# Side-chain changes in an antibody Fv against a SiaC family protein

The target, a SiaC family regulatory phosphoprotein domain-containing protein from Bacteroidota (possibly a single domain of it): MSVLEIPAKEAAPYVRFDEENATLQLKGKSYDDDVVMLFTMLRSKLKAFGDKNPEKLDVNIYLKYFNTSSSKCLFDLLMELKNMEDKGTKLKIIWNFVEGDEEMGEEIEDFRDSLDMDFDIEPLAEDL

The starting Fv: VH: QVQLVQSGAEVKKPGSSVKVSCKASGYLSDLSFISWVRQAPGQGLEYLGYIFPYYGFANYNDKFKGRVTITADKSTSTAYMELSSLRSEDTAVYYCARGDVPEGPFDFDVWGQGTMVTVSS VL: DVVMTQSPLSLPVTLGQPASISCRSSQSIMSLFGSYKIYWFQQRPGQSPRRLIYKVSNRASGVPDRFSGSGSGTDFTLKISRVEAEDVGVYYCMQRHGKYFTFGQGTKLEIK

Structure prediction before any mutation:
């Protein structure tokens, strides 16, 4: 199966990872206790994909809220992406936040800065 | 409460290397970052680099790139800074400092006591 | 490279009087969100540095309310409303812009 797609829940994000088209999307909220299992499975799929030395990967993250447990999972995910980029994969990462949520924007900036990554941080309208 | 305890003072000859340790006593979260800063006698503070111990990911001030190596041992909650090809101008007190992601990974809210490194012939 | 310039470098103050320390960046260090990562540290004689202020104006835990930070653009200020004997030491500003960190040269506060 070349597509991993997991519908959103109240406390867990929508996930779509399409290996054939080289796209990854996370959208929603992340604060469920079981979200760690979701991210562990996703990270395993990403590692296997990266071991094939893909040419590119386009990533979009839009989380309206995430807790501390999800922060750890997001660091794990970003490190896997960074490893893939270090091996030559061209990454395009866009991390969106709700327009006007300056605190979330600053938290996302801390992720980028602390991992020395280069990704875009862009606001989106509240209903998206 | 986290405290950072550093290894003792060292006297080194030019051209040698030094490795300073920084051990956390107390709980150190998986989201903690350890940074290294030095202070030459009578001088201000100078940033060297940091490590994210959970992954062993490190980054360095370009001024010291190639001479500094920062590592960590998660099992002992200890970070290490090694400076090679020592020169007399590397004589300084070396500090470690912590930041924690929820508050700010580089907010330096806890500092070690410092380690004096003297480089002399 | 961002240069942080402190003034004054030496600050003699009478006990109970206010003190003000300036820190100026050589270029704008504003984040995409209009914020600044400016920090103030105190180093008492013979001690390691201690964080006083983080992100321009937020007082660190256990820091007396006589300490305050402010500023924007390229100009940042640490104020002490009433200097006490225990405030003697060197004060450093620090900036973070991305992964790059730069300290000011320090301001030595003394009781005259």
């Amino acid at each position: 199966m070349s597509v991993l797609e997991i519908p959103a829940k109240e406390a867990a994000p929508y996930v779509r990872f399409d290996e054939e088209n080289a796209t990854l999307q996370l959208k929603g909220k992340s604060y469920d206790d079981d979200v760690v299992m979701l991210f562990t499975m996703l990270r395993s799929k990403l590692k296997a994909f990266g071991d094939k030395n893909p040419e590119k990967l386009d990533v979009n993250i839009y989380l309206k809220y995430f807790n501390t447990s999800s922060s750890k999972c997001l660091f794990d995910l970003l490190m896997e992406l960074k490893n893939m980029e270090d091996k030559g994969t061209k990454l395009k990462i866009i991390w969106n936040f709700v327009e006007g949520d300056e605190e979330m924007g600053e938290e996302i900036e801390d992720f980028r800065d602390s991992l020395d990554m280069d990704f875009d941080i862009e606001p989106l309208a509240e209903d998206l | 409460q986290v405290q950072l305890v550093q290894s003792g003072a060292e006297v080194k000859k030019p051209g040698s290397s030094v490795k300073v340790s920084c051990k956390a006593s107390g709980y150190l979260s998986d989201l903690s970052f350890i940074s290294w800063v030095r202070q030459a006698p009578g001088q201000g503070l100078e940033y060297l680099g940091y490590i994210f111990p959970y992954y062993g990911f490190a980054n360095y001030n370009d001024k010291f790139k190639g001479r500094v190596t920062i590592t960590a041992d998660k099992s002992t909650s200890t970070a290490y800074m090694e400076l090679s090809s020592l020169r007399s101008e590397d004589t300084a007190v070396y500090y470690c400092a912590r930041g924690d992601v929820p508050e700010g990974p580089f907010d330096f809210d806890v500092w070690g006591q410092g380690t004096m490194v003297t480089v002399s012939s | 490279d961002v240069v942080m310039t402190q003034s004054p470098l030496s600050l003699p103050v009478t006990l109970g009087q206010p003190a003000s320390i300036s820190c100026r960046s050589s270029q704008s260090i504003m984040s995409l969100f209009g914020s600044y990562k400016i920090y103030w540290f105190q180093q008492r004689p013979g001690q390691s540095p201690r964080r006083l202020i983080y992100k321009v104006s937020n007082r660190a835990s256990g820091v007396p309310d006589r300490f305050s930070g402010s500023g924007s653009g390229t100009d940042f200020t640490l104020k002490i409303s009433r200097v006490e004997a225990e405030d003697v030491g060197v004060y450093y500003c620090m900036q973070r812009h991305g992964k790059y960190f730069t300290f000011g040269q320090g301001t030595k506060l003394e009781i005259k």

The site is mostly helical. The heavy chain covers the target's hydrophobic Phe75, Met79 and Leu115, along with polar Lys72, Asp76 and Ser114. The light chain faces an acidic stretch made of Glu106, Glu109, Asp110, Asp113 and Asp116.

Antibody residues carry the prefix H: or L:, target residues have none, and numbering runs sequentially along each chain. All structures and effects on binding are computed, not measured. Each variant is built on and compared with the reference, the best design up to that point.

## The heavy-chain loops and the light chain's acidic partners

With H:Y54R + L:R96Y, computed binding goes down. In the reference, H:Tyr54 lies against Lys72, and L:Arg96 forms salt bridges with Asp110 and Asp113. The variant cannot be placed reliably on the target, so its contacts are unknown. An arginine beside a lysine and a lost positive charge beside the aspartates are both plausible costs.

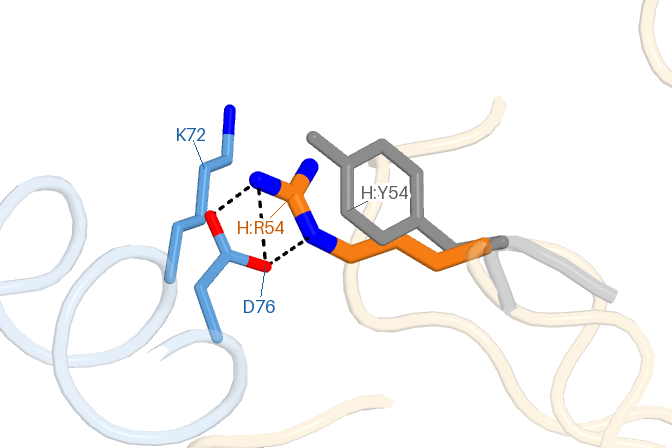
H:Y54R near Lys72 and Asp76, with the old side chain gray, the new one orange and target residues blue. These views use one predicted model apiece and draw its polar contacts as dashes; the discussion ignores those that don't recur across predictions.

H:V101L leaves computed binding about level, and the starting design remains the reference. H:Val101, in CDR-H3, touches Phe75. Leucine keeps the hydrophobic character and adds bulk, but the modelled complex is too uncertain to show where that bulk goes.

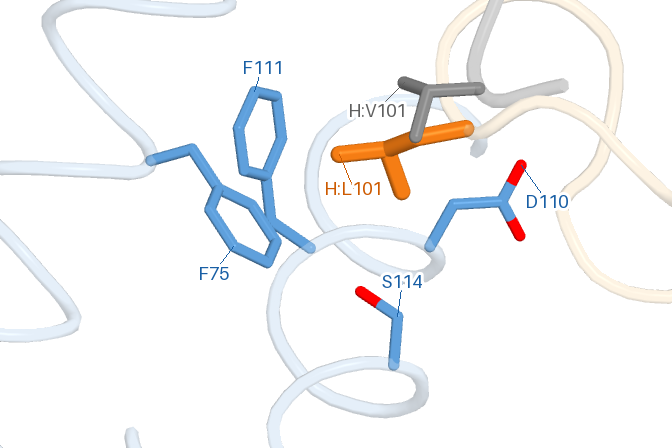
H:V101L with target residues Phe75, Asp110, Phe111 and Ser114.

H:L28T sends computed binding sharply up and becomes the reference. Neither side chain at this CDR-H1 position holds a lasting contact with the target. Elsewhere, H:Tyr55 gains Phe75, H:Phe57 gains Met79, and H:Phe52 trades Leu115 for Ser114, while H:Phe33 and H:Pro105 leave Ser114. The smaller, polar threonine may let the loops settle differently, though no direct contact explains the gain.

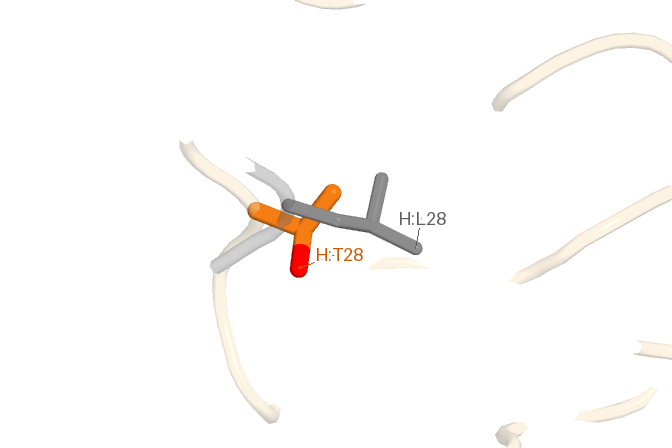
H:L28T, with no target residue near enough to be drawn.

Computed binding goes far down with H:L31W + L:R96Y. The reference has H:Leu31 against Ser71 and Phe75, while L:Arg96 pairs with Asp110 and hydrogen-bonds to Ser114. No trustworthy arrangement emerges for the variant. Tryptophan may crowd the helix, and tyrosine cannot keep the salt bridge, but this pair does not separate the effects.

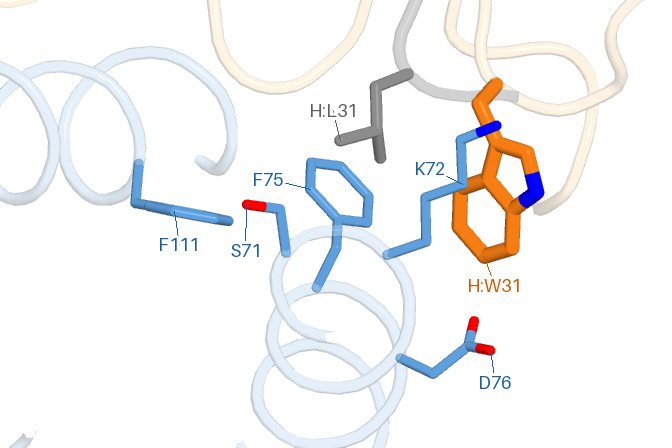
H:L31W among target residues Ser71, Lys72, Phe75, Asp76 and Phe111.

## The Ile121 strand and the Phe75 helix

For H:P102L + L:L32R, computed binding goes up, and both changes are kept. In CDR-H3, H:Leu102 retains the proline's contact with Glu107 and also reaches Phe111. In CDR-L1, L:Leu32 rests against Glu109 and Ile121, with its backbone hydrogen-bonded to Glu109; L:Arg32 instead bonds to the backbone of Ile121. H:Phe57 loses Met79. The gain could reflect hydrophobic cover for Phe111, a positive charge near acidic residues, or both.

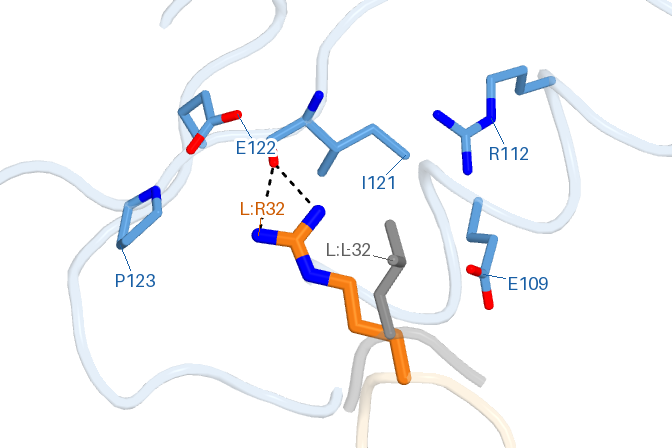
L:L32R with target residues Glu109, Arg112, Ile121, Glu122 and Pro123.

H:F52P takes computed binding steeply down. The ring of H:Phe52, in CDR-H2, sits against Phe75 and Ser114, and proline holds neither. H:Pro53 now meets Phe75, but H:Tyr55 loses both Phe75 and Asp76, including its hydrogen bond. Proline probably disturbs the loop as well as removing an aromatic surface.

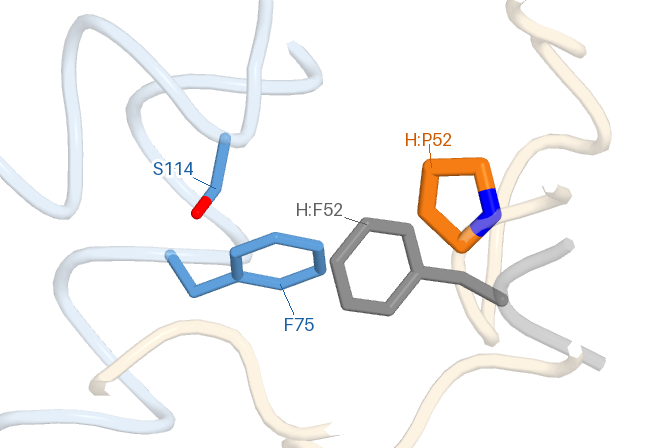
H:F52P beside target residues Phe75 and Ser114.

H:D30R + L:R32K moves computed binding up and gives a new reference. H:Asp30 forms a salt bridge with Lys72, whereas H:Arg30 still lies along that lysine but pairs with Asp76. L:Lys32 preserves the hydrogen bond to the Ile121 backbone. H:Phe57 regains Met79 and H:Leu102 reaches Ser71, while H:Tyr55 eases away from Asp76, H:Val101 leaves Ser114, and L:Ser31 loses its bond to Glu106. The new salt bridge is an attractive explanation, but neither change is tested alone.

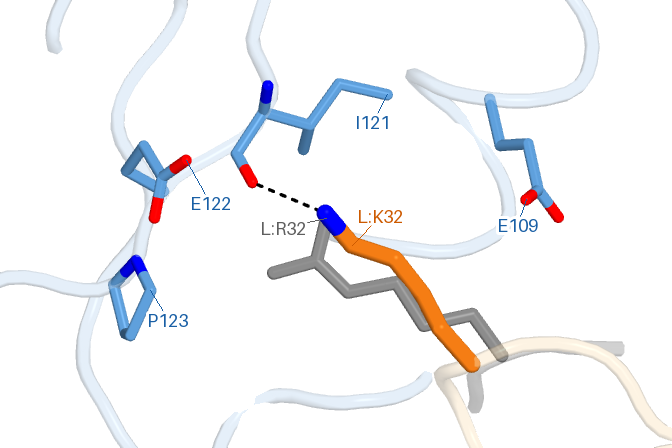
L:R32K with target residues Glu109, Ile121, Glu122 and Pro123.

## Around Phe111, Asp113 and Ser114

Computed binding holds roughly steady with L:G98K, which is not kept. L:Gly98, in CDR-L3, only grazes Asp113. Lysine makes fuller contact but forms no salt bridge, suggesting that simply placing a positive charge near this acidic surface is not enough.

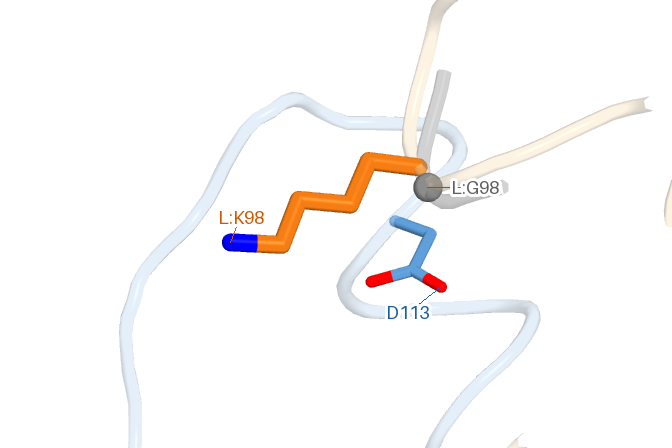
L:G98K next to target residue Asp113.

With H:F33L, computed binding goes up, and the change joins the reference. Neither residue at this CDR-H1 position engages the target consistently. However, H:Asn59 gains a hydrogen bond to Asp116, H:Phe106 meets Ser114, and L:Lys37 pairs with Glu109. The effect appears indirect, with the smaller side chain perhaps giving the surrounding loops room to seat themselves.

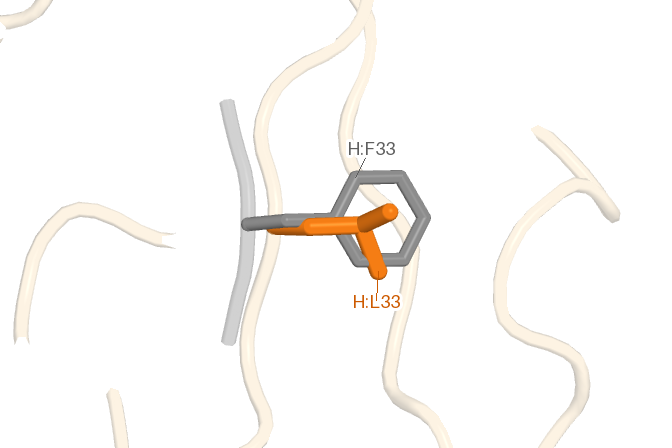
H:F33L, with no target residue within drawing range.

H:Y50G + L:R96Y brings computed binding down by a large margin. H:Tyr50, in CDR-H2, leans on Ser114 and hydrogen-bonds to its backbone, while glycine has no side chain to do either. L:Tyr96 merely brushes Asp110, where arginine pairs with Asp110 and Asp113. The H:Asn59 bond to Asp116 and the H:Phe106 contact with Ser114 also disappear, so both chains give up contacts on the same stretch of the target.

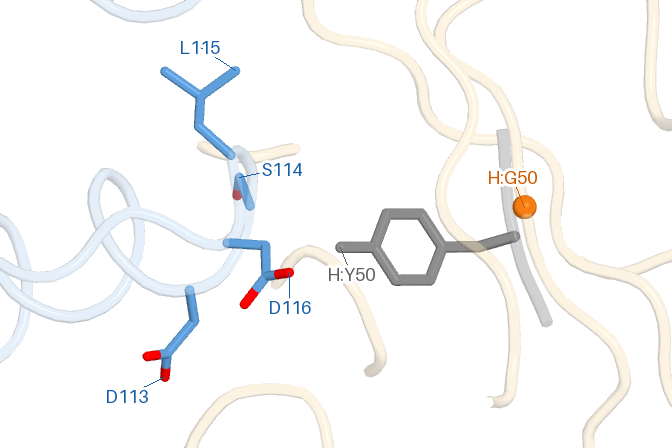
H:Y50G with target residues Asp113, Ser114, Leu115 and Asp116.

Computed binding goes sharply down for H:V101G. In the current reference, H:Val101 nestles against Phe75 and Phe111, and glycine keeps neither contact. Its neighbour H:Leu102 loses Ser71 and Phe111, and H:Phe57 loses Met79. Since leucine is tolerated in the starting design, the position seems to need hydrophobic bulk more than valine specifically. Glycine may also loosen CDR-H3.

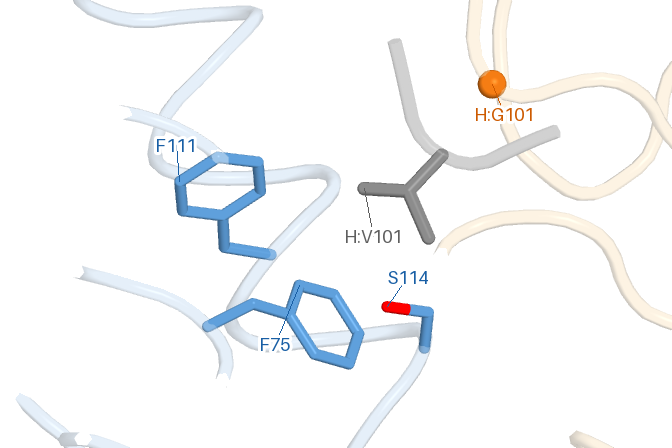
H:V101G with target residues Phe75, Phe111 and Ser114.

## The charged contacts from Asp76 to Glu122

With H:R30L + H:Y50N, computed binding goes far down. H:Leu30 stays against Lys72 and picks up Phe75, but cannot replace the arginine's salt bridge to Asp76. H:Asn50 is polar yet apparently too short to reach Ser114 as tyrosine does, and H:Asn59 again loses Asp116. Both variants lacking H:Tyr50 fare badly, which points to that residue, although each carries a second change.

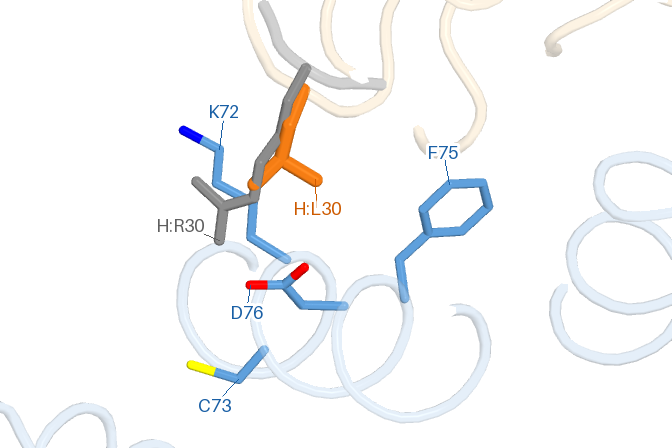
H:R30L with target residues Lys72, Cys73, Phe75 and Asp76.

L:K32M + L:K99Y takes computed binding down. In the reference, L:Lys32 bonds to the Ile121 backbone and pairs with Glu122, whereas methionine only rests against Ile121. In CDR-L3, L:Tyr99 still touches Asp116 but lacks the lysine's salt bridge. L:Phe33 also loses Glu109. Neutral contact seems a poor substitute for charge pairing here, though the cost cannot be divided between the positions.

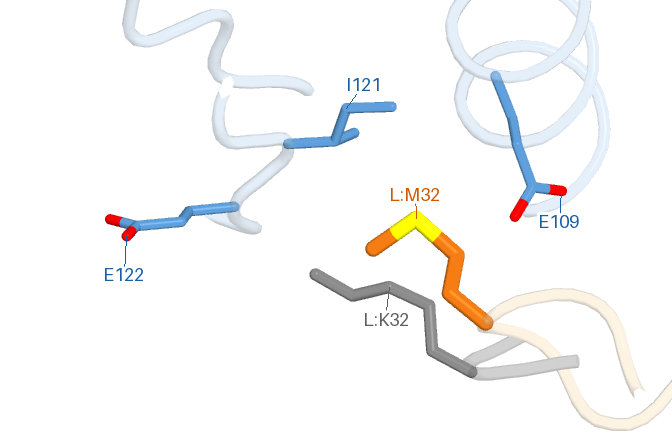
L:K32M with target residues Glu109, Ile121 and Glu122.

For L:R96Y alone, computed binding goes down. The salt bridges to Asp110 and Asp113 give way to a glancing contact with Asp110, and H:Phe106 leaves Ser114. Contacts gained by H:Tyr55 with Asp76, H:Val101 with Asp110 and L:Lys37 with Glu106 do not compensate. This isolates a cost for replacing the arginine, probably through its charge. The steeper falls alongside H:L31W and H:Y50G suggest that those changes add costs of their own; the case is firmer for H:Y50G, which is made on this same reference.

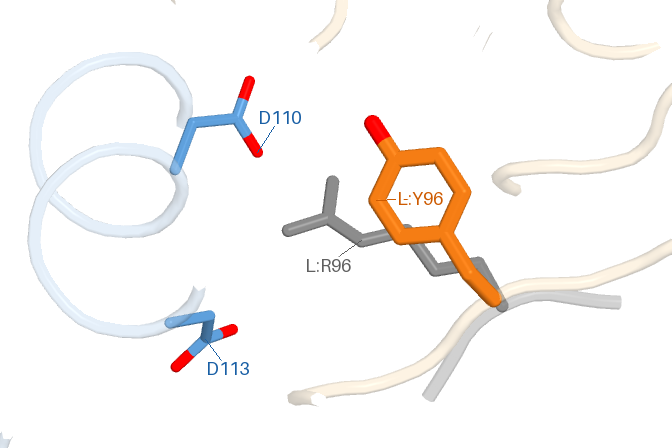
L:R96Y beside target residues Asp110 and Asp113.

## The whole interface

The best design carries H:L28T + H:D30R + H:F33L + H:P102L + L:L32K. Its computed binding is far above that of the start, and its interface is predicted with confidence.

Its sequence: VH: QVQLVQSGAEVKKPGSSVKVSCKASGYTSRLSLISWVRQAPGQGLEYLGYIFPYYGFANYNDKFKGRVTITADKSTSTAYMELSSLRSEDTAVYYCARGDVLEGPFDFDVWGQGTMVTVSS VL: DVVMTQSPLSLPVTLGQPASISCRSSQSIMSKFGSYKIYWFQQRPGQSPRRLIYKVSNRASGVPDRFSGSGSGTDFTLKISRVEAEDVGVYYCMQRHGKYFTFGQGTKLEIK

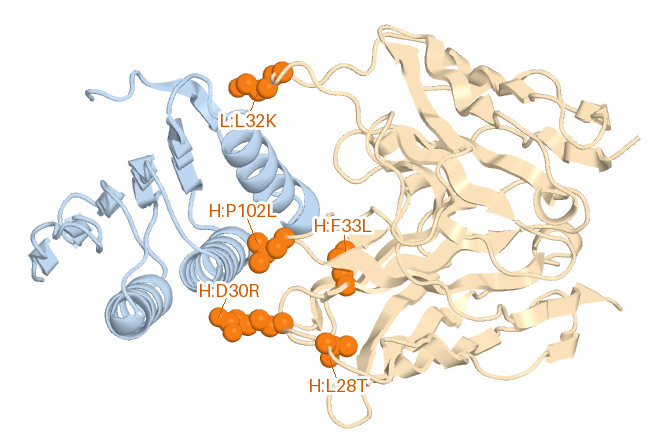
The final complex, with the target pale blue, the binder pale orange and side chains that differ from the start as orange spheres.

The predictions favor hydrophobic cover over Phe75, Met79 and Phe111, supplied by aromatic H:Phe52, H:Tyr55 and H:Phe57 and aliphatic H:Leu31, H:Val101 and H:Leu102. Single changes support H:Phe52 and H:Val101 most directly. Beside this patch, they appear to favor a long hydrogen-bond donor, H:Tyr50, that reaches the Ser114 backbone.

For the acidic residues, they favor positive side chains placed to form salt bridges: L:Arg96 with Asp110 and Asp113 and, on the evidence of paired changes, H:Arg30 with Asp76, L:Lys32 with Glu122 and L:Lys99 with Asp116. L:Lys37 and the aromatic L:Phe33 also engage this surface but remain untested. Away from direct contact, the smaller H:Thr28 and H:Leu33 each raise computed binding.

The predictions argue against putting glycine or proline in place of the central hydrophobic contacts, shortening H:Tyr50, neutralizing the paired positive charges and, less certainly, enlarging H:Leu31 to tryptophan.